Q: A methionine at the very start of the chain borders the site on this Trm112 family protein, beside a helix of greasy and acidic residues.

The target is: MNSELLEIICCPETKQELLLAERDVVRKINRSIRDGAIKNRGGETVKERIDGGLIRKDGTVLYPIRKDIPILLIDESIKL

The starting nanobody, numbered sequentially, is: QVQLQESGGGLVQAGGSLRLSCAASGSFSSIEAMGWYRQAPGKQRELVAAIGSGGRTKYANSVKGRFTISRDNAANTVYLQMNSLKPEDTAVYYCNVLAFDGGRFLGAYWGQGTQVTVSS

Structure prediction before any mutation:
Amino acid sequence: MNSELLEIICCPETKQELLLAERDVVRKINRSIRDGAIKNRGGETVKERIDGGLIRKDGTVLYPIRKDIPILLIDESIKL
Amino acid sequence: QVQLQESGGGLVQAGGSLRLSCAASGSFSSIEAMGWYRQAPGKQRELVAAIGSGGRTKYANSVKGRFTISRDNAANTVYLQMNSLKPEDTAVYYCNVLAFDGGRFLGAYWGQGTQVTVSS
């Protein structure tokens, strides 16, 4: 994936800038996924781990990345 | 799948202008990022300019102030206005887009390339 174009993708909800999540944030989210303790904004329990994420600039929402694939769906996003 | 149609290249004297276009068509709901790369003979492909669906732009330092990227979201078309062209801008220019369907990434797609030649 060409990372330069990823830098200018914006949030589909608010058009805010998205930033790559730090490794410790990804690790914490994956722990919560393993424990069954996290629901996406669509109300579904998240069962699949993430490989990364794009965090909205306001710090409140993460869009998952799985196998180098960003998922820009509001209902699949995770509140932080 | 996504198809890209590039146009606008050619031969121009130094100081002149060209406008590149790249139109995306096919099976997708959105193009979240579009950009132009260029590759001169013997050099690595480099980013020239990029634009997001929200209007955020990025430029290589070597083209700032001379090149302007823009997009028509309804037509899924990106443009590169190239002013004050220099011989060092001579390269094959490639359109690149990140396409999505229903918020899921479909892939990064590349145009076939268009030659820009700037004579002194």

Where do the answers come from?

A: All structures and binding effects here are computed predictions, not measurements. Each trial is compared with the parent sequence, the best design so far.

Q: Does E32M, in the binder's CDR1, improve complementarity?

A: No, predicted binding is about unchanged, so E32 stays. Both side chains rest against target I9, suggesting that the charge matters little.

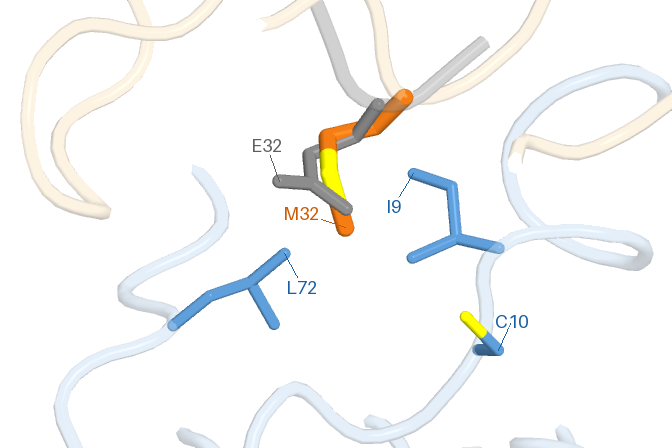
E32M near target I9, C10 and L72, with the old side chain gray, the new one orange and target residues blue. The close-ups each come from a single predicted structure, whose polar contacts are dashed; the text goes by what most predictions agree on, which may be fewer bonds.

Q: Up, down or flat after F100L+F105W in CDR3?

A: Down, in the prediction, with no reliable placement. The original rings cover target I9, P70 and L72 (F100) and M1, I69 and P70 (F105). Reshaping them may spoil that hydrophobic fit, though neither mutation is isolated.

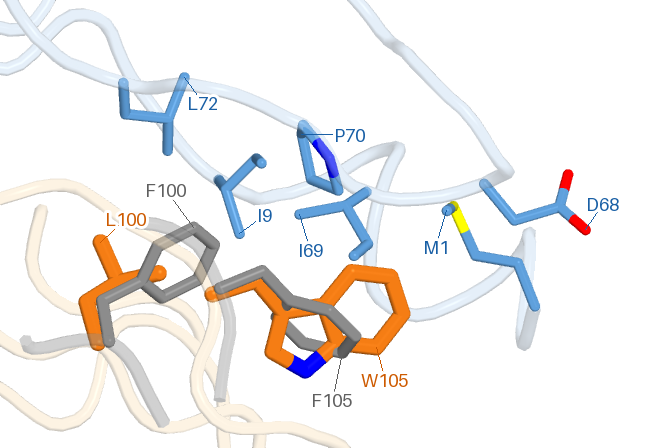
F100L+F105W near target M1, I69, P70 and L72.

Q: Would G35D+G52E, in CDR1 and CDR2, be worth keeping?

A: No, predicted binding declines sharply and the pose is uncertain. The glycines only graze target L5 and I8, respectively. Acids there could add unwelcome bulk and charge against a greasy surface.

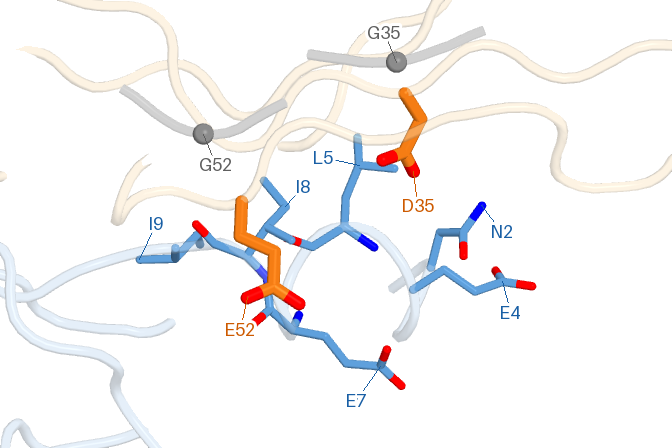
G35D+G52E laid onto the parent's pose, near target L5 and I8.

Q: Does G52R alone improve the fit?

A: No, modelled binding worsens greatly, again without a dependable pose. Since either charge appears in a much poorer design, the likelier problem is space beside target I8.

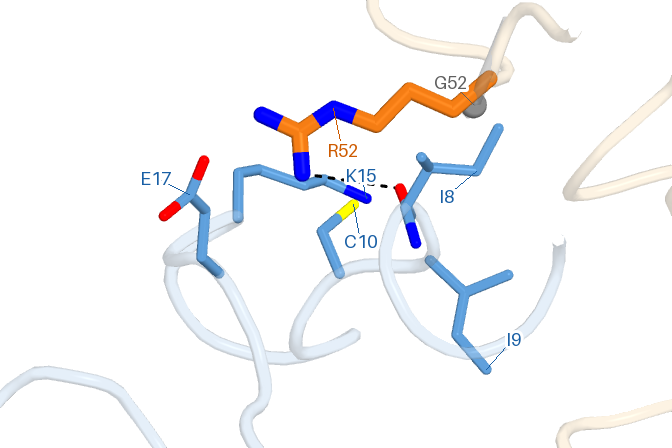
G52R near target I8, I9 and C10.

Q: Which way does binding go after L98E in CDR3?

A: Far up, by prediction, and this becomes the parent sequence. Leucine lay against target L5 and I9. Glutamate keeps L5, reaches M1 and hydrogen-bonds to N2, so it may suit this more polar end of the helix. Elsewhere, binder K58 gains a hydrogen bond to the backbone of target E4, while F100 loses I9 and F105 loses P70.

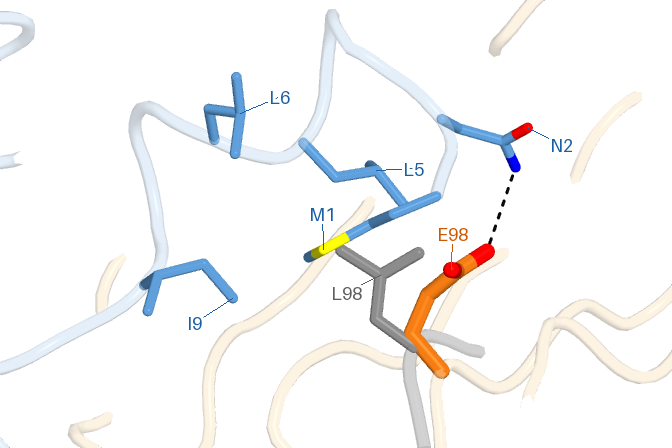
L98E near target M1, N2, L5 and I9.

Q: Would G103M in CDR3 be worth adopting?

A: No, computed binding falls steeply and no trustworthy pose emerges. G103 makes a backbone-to-backbone hydrogen bond with target L72, which may depend on glycine's flexibility.

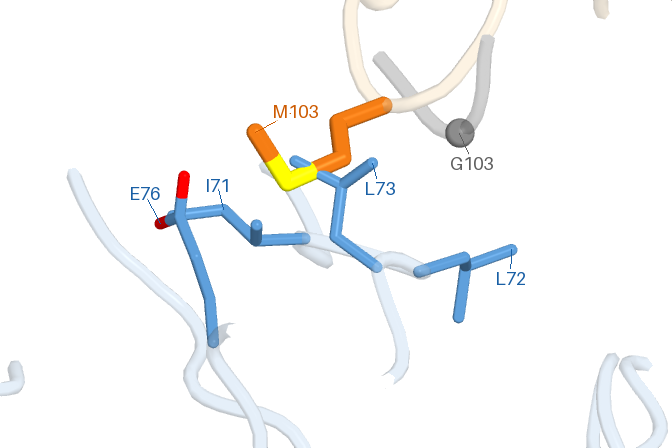
G103M laid onto the parent's pose, near target L72, L73 and E76.

Q: Does F100E improve complementarity?

A: No, predicted binding is much worse, with the placement unresolved. The binder's ring was covering target M1, P70 and L72, a nonpolar patch that probably offers a carboxylate little in return for shedding water.

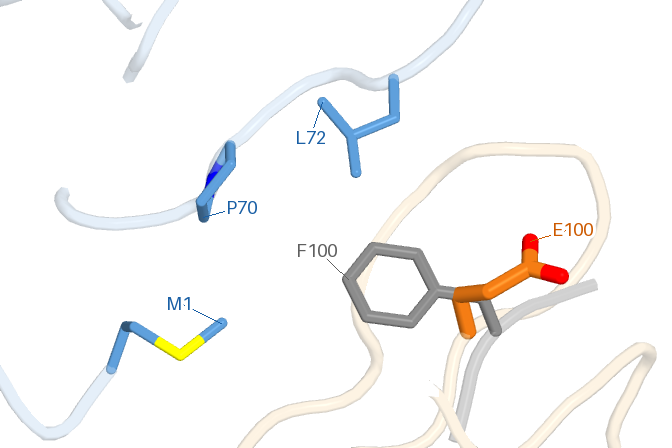
F100E near target M1, P70 and L72.

Q: Up, down or flat after K58L+F105Y, in CDR2 and CDR3?

A: Up, in the model, so both join the parent sequence. K58 had a salt bridge to target E7 and its hydrogen bond to E4, whereas leucine simply leans on E4. Y105 keeps the ring's contacts with target M1 and I69. These contacts don't explain the gain, and neither mutation can be credited alone.

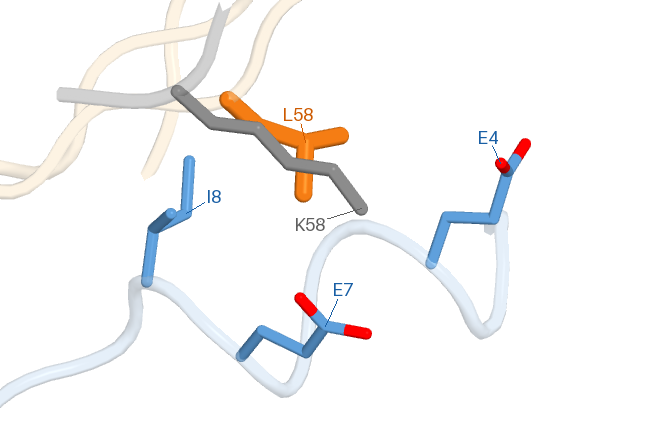
K58L near target E4, E7 and I8.

Q: Would G54M+G103M, in CDR2 and CDR3, be worth keeping?

A: No, predicted binding declines heavily. M54 reaches target C10 and K15, where glycine only brushed C10. M103 meets target P12 and L73 but gives up the L72 backbone bond, and binder R104 loses L73 and its salt bridge to E76. The added packing apparently cannot compensate.

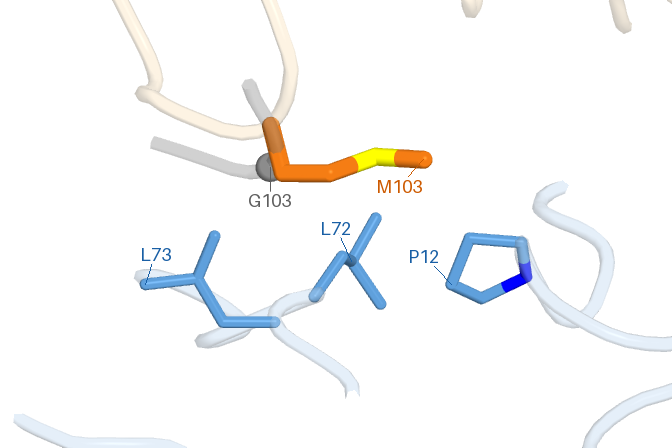
G103M near target P12, L72 and L73.

Q: Does G103M alone improve the fit on this newer parent?

A: No, modelled binding is far worse. Methionine touches target L73, while the L72 bond and both R104 contacts disappear again. This mutation is enough to disturb the loop's grip without G54M.

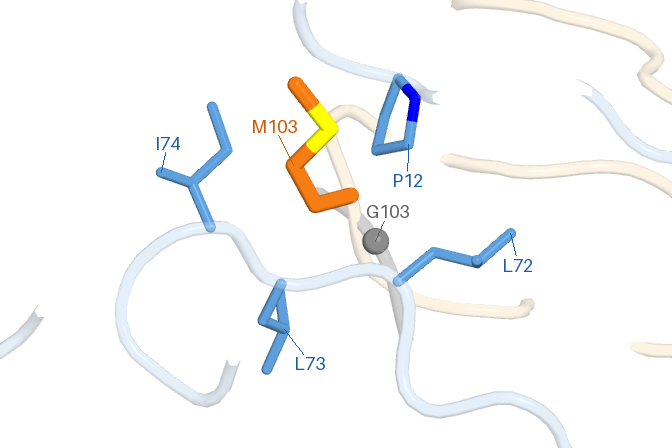
G103M near target P12, L72, L73 and I74.

Q: Which way after I51L+R104N, in CDR2 and CDR3?

A: Far down, by prediction. Binder position 51 hardly meets target I8 either way. The shorter, neutral N104 loses the E76 salt bridge and only skims L73. That is a plausible cause, though I51L may contribute.

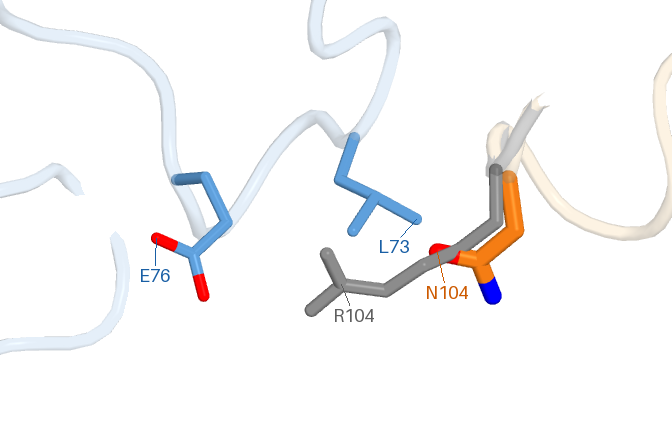
R104N near target L73 and E76.

Q: Would A50L+G52W in CDR2 be worth adopting?

A: No, expected binding drops greatly, with no convincing pose. A50 lightly touches target L5 and I8, and G52 lightly touches I8. Two larger side chains probably crowd the helix.

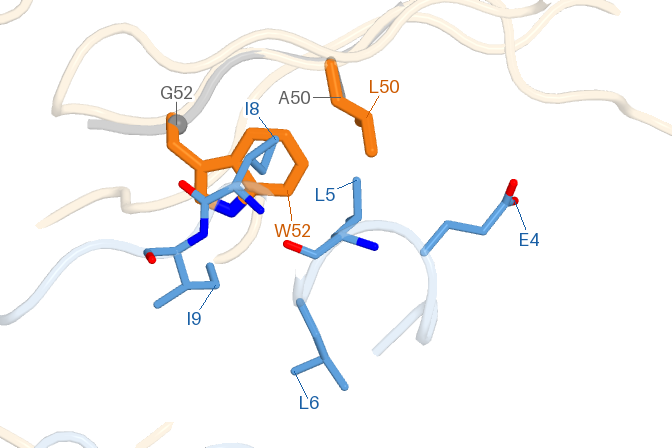
A50L+G52W laid onto the parent's pose, near target L5, I8 and I9.

Q: Does A50M alone improve complementarity?

A: No, predicted binding worsens markedly. Methionine only grazes target I8, binder Y37 switches its hydrogen bond from target N2 to E4, and R104 loses L73 and E76. The extra bulk seems to shift the whole binder.

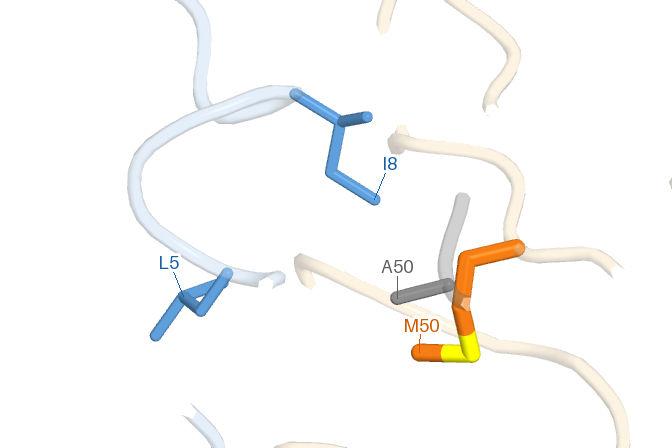
A50M near target L5 and I8.

Q: Up, down or flat after L58E?

A: Steeply down, in the model. Leucine's contact with target E4 gives way to a faint one with I8. Unlike lysine or leucine, glutamate would be repelled by target E4 and E7, which may explain the drop.

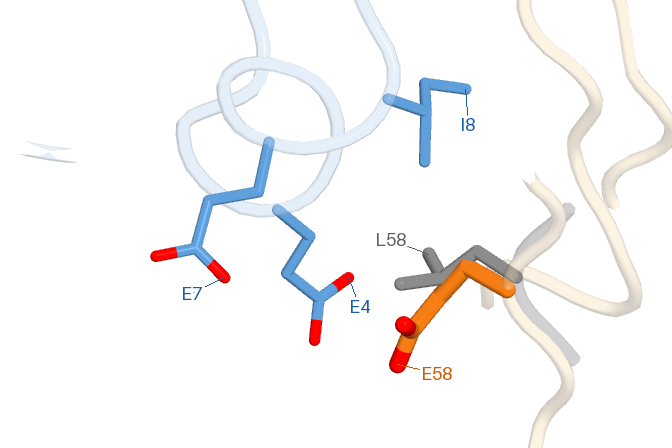
L58E near target E4, E7 and I8.

Q: Would G54L be worth keeping?

A: No, computed binding declines sharply. Like methionine earlier, leucine adds packing against target C10 and K15, so the contacts don't explain the loss. The CDR2 turn may need glycine's backbone freedom.

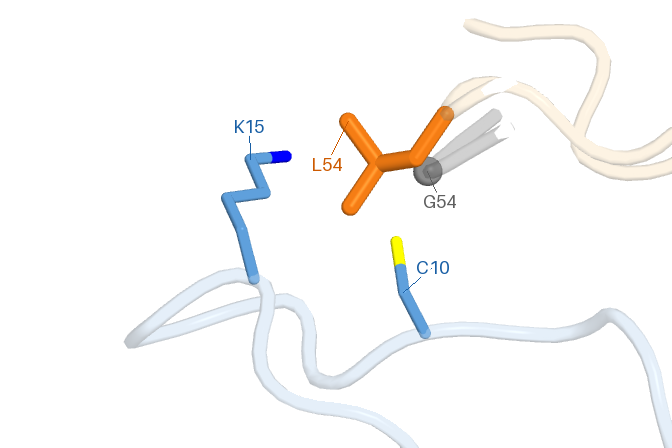
G54L near target C10 and K15.

Q: Does R56F in CDR2 improve the fit?

A: No, predicted binding worsens. Arginine hydrogen-bonds to the backbone of target E7 and L18, forms a salt bridge with E17, and lies against I8 and E17. Phenylalanine keeps the packing and adds C10 but cannot make the polar bonds, which probably matter more.

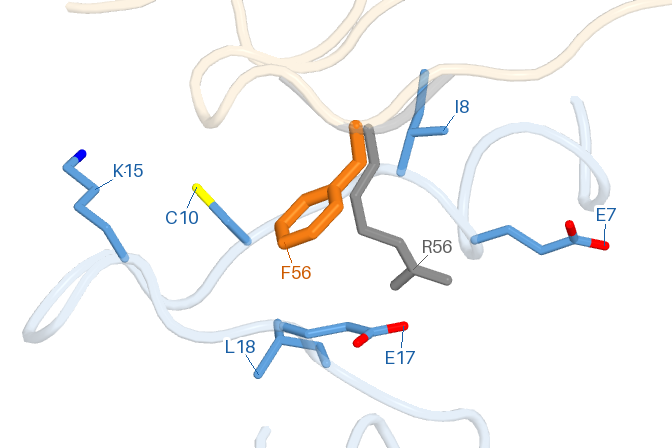
R56F near target E7, I8, C10, E17 and L18.

Q: Which way after G102R+G103M in CDR3?

A: Flat, by prediction, so the parent sequence stays. Binder position 102 only skims target L73 before and after. M103 trades the backbone bond for packing on target P12 and L72, while R104 loses E76 but retains L73. G102R seems to offset the cost of G103M, though its own contacts don't show how.

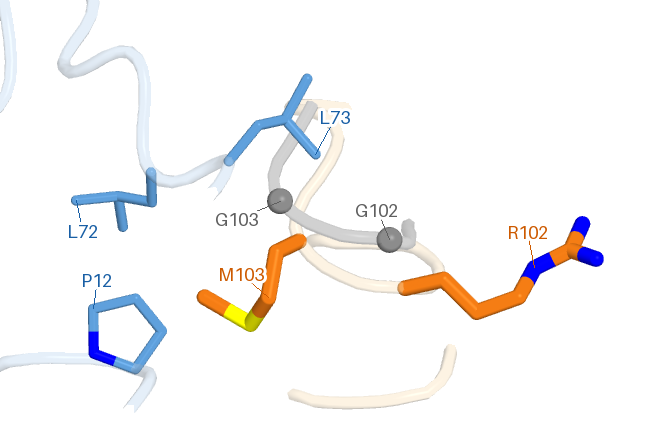
G102R+G103M near target P12, L72 and L73.

Q: Would R104F be worth adopting?

A: No, modelled binding declines. Arginine held target L73 and E76, but the ring finds no stable partner, and binder G103 loses its bond to L72. As with asparagine, losing the long, positive side chain probably loosens the loop.

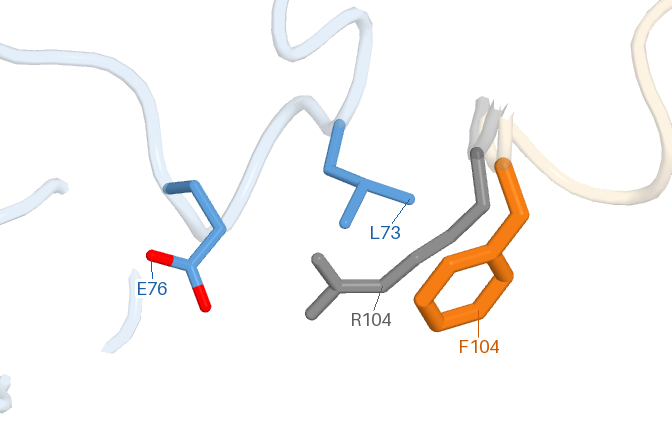
R104F near target L73 and E76.

Q: Which design comes out best?

A: The one carrying K58L+L98E+F105Y. Its predicted binding is far better than the start's, with moderate confidence in the interface.

Its sequence is: QVQLQESGGGLVQAGGSLRLSCAASGSFSSIEAMGWYRQAPGKQRELVAAIGSGGRTLYANSVKGRFTISRDNAANTVYLQMNSLKPEDTAVYYCNVEAFDGGRYLGAYWGQGTQVTVSS

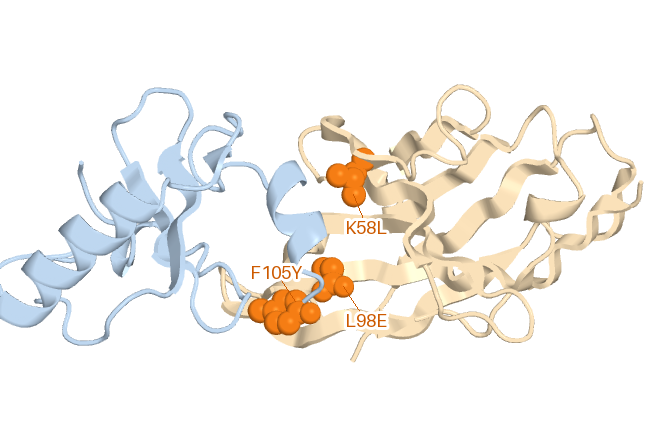
The whole final complex, with the target pale blue, the binder pale orange and side chains that differ from the start as orange spheres.

Q: What does this target want from a binder?

A: The predictions favor aromatic rings on its hydrophobic patch, with binder F100 against target P70 and L72, and Y105 against M1 and I69. They favor two arginines: binder R56 for target E17 and the backbone of E7 and L18, and R104 for L73 and E76. Binder G103 supplies the backbone bond to target L72.

Along the target's first helix, framework Y37 hydrogen-bonds to N2 and L47 rests on E4. Leucine at binder 58 also meets E4 and is favored together with Y105. Glutamate is much preferred to leucine at binder 98, although its only steady contact in the final model is target L5.

The predictions argue against acids at binder 58 or 100, larger side chains at 50, 52 or 54, replacing either arginine, and methionine at 103 unless R102 accompanies it.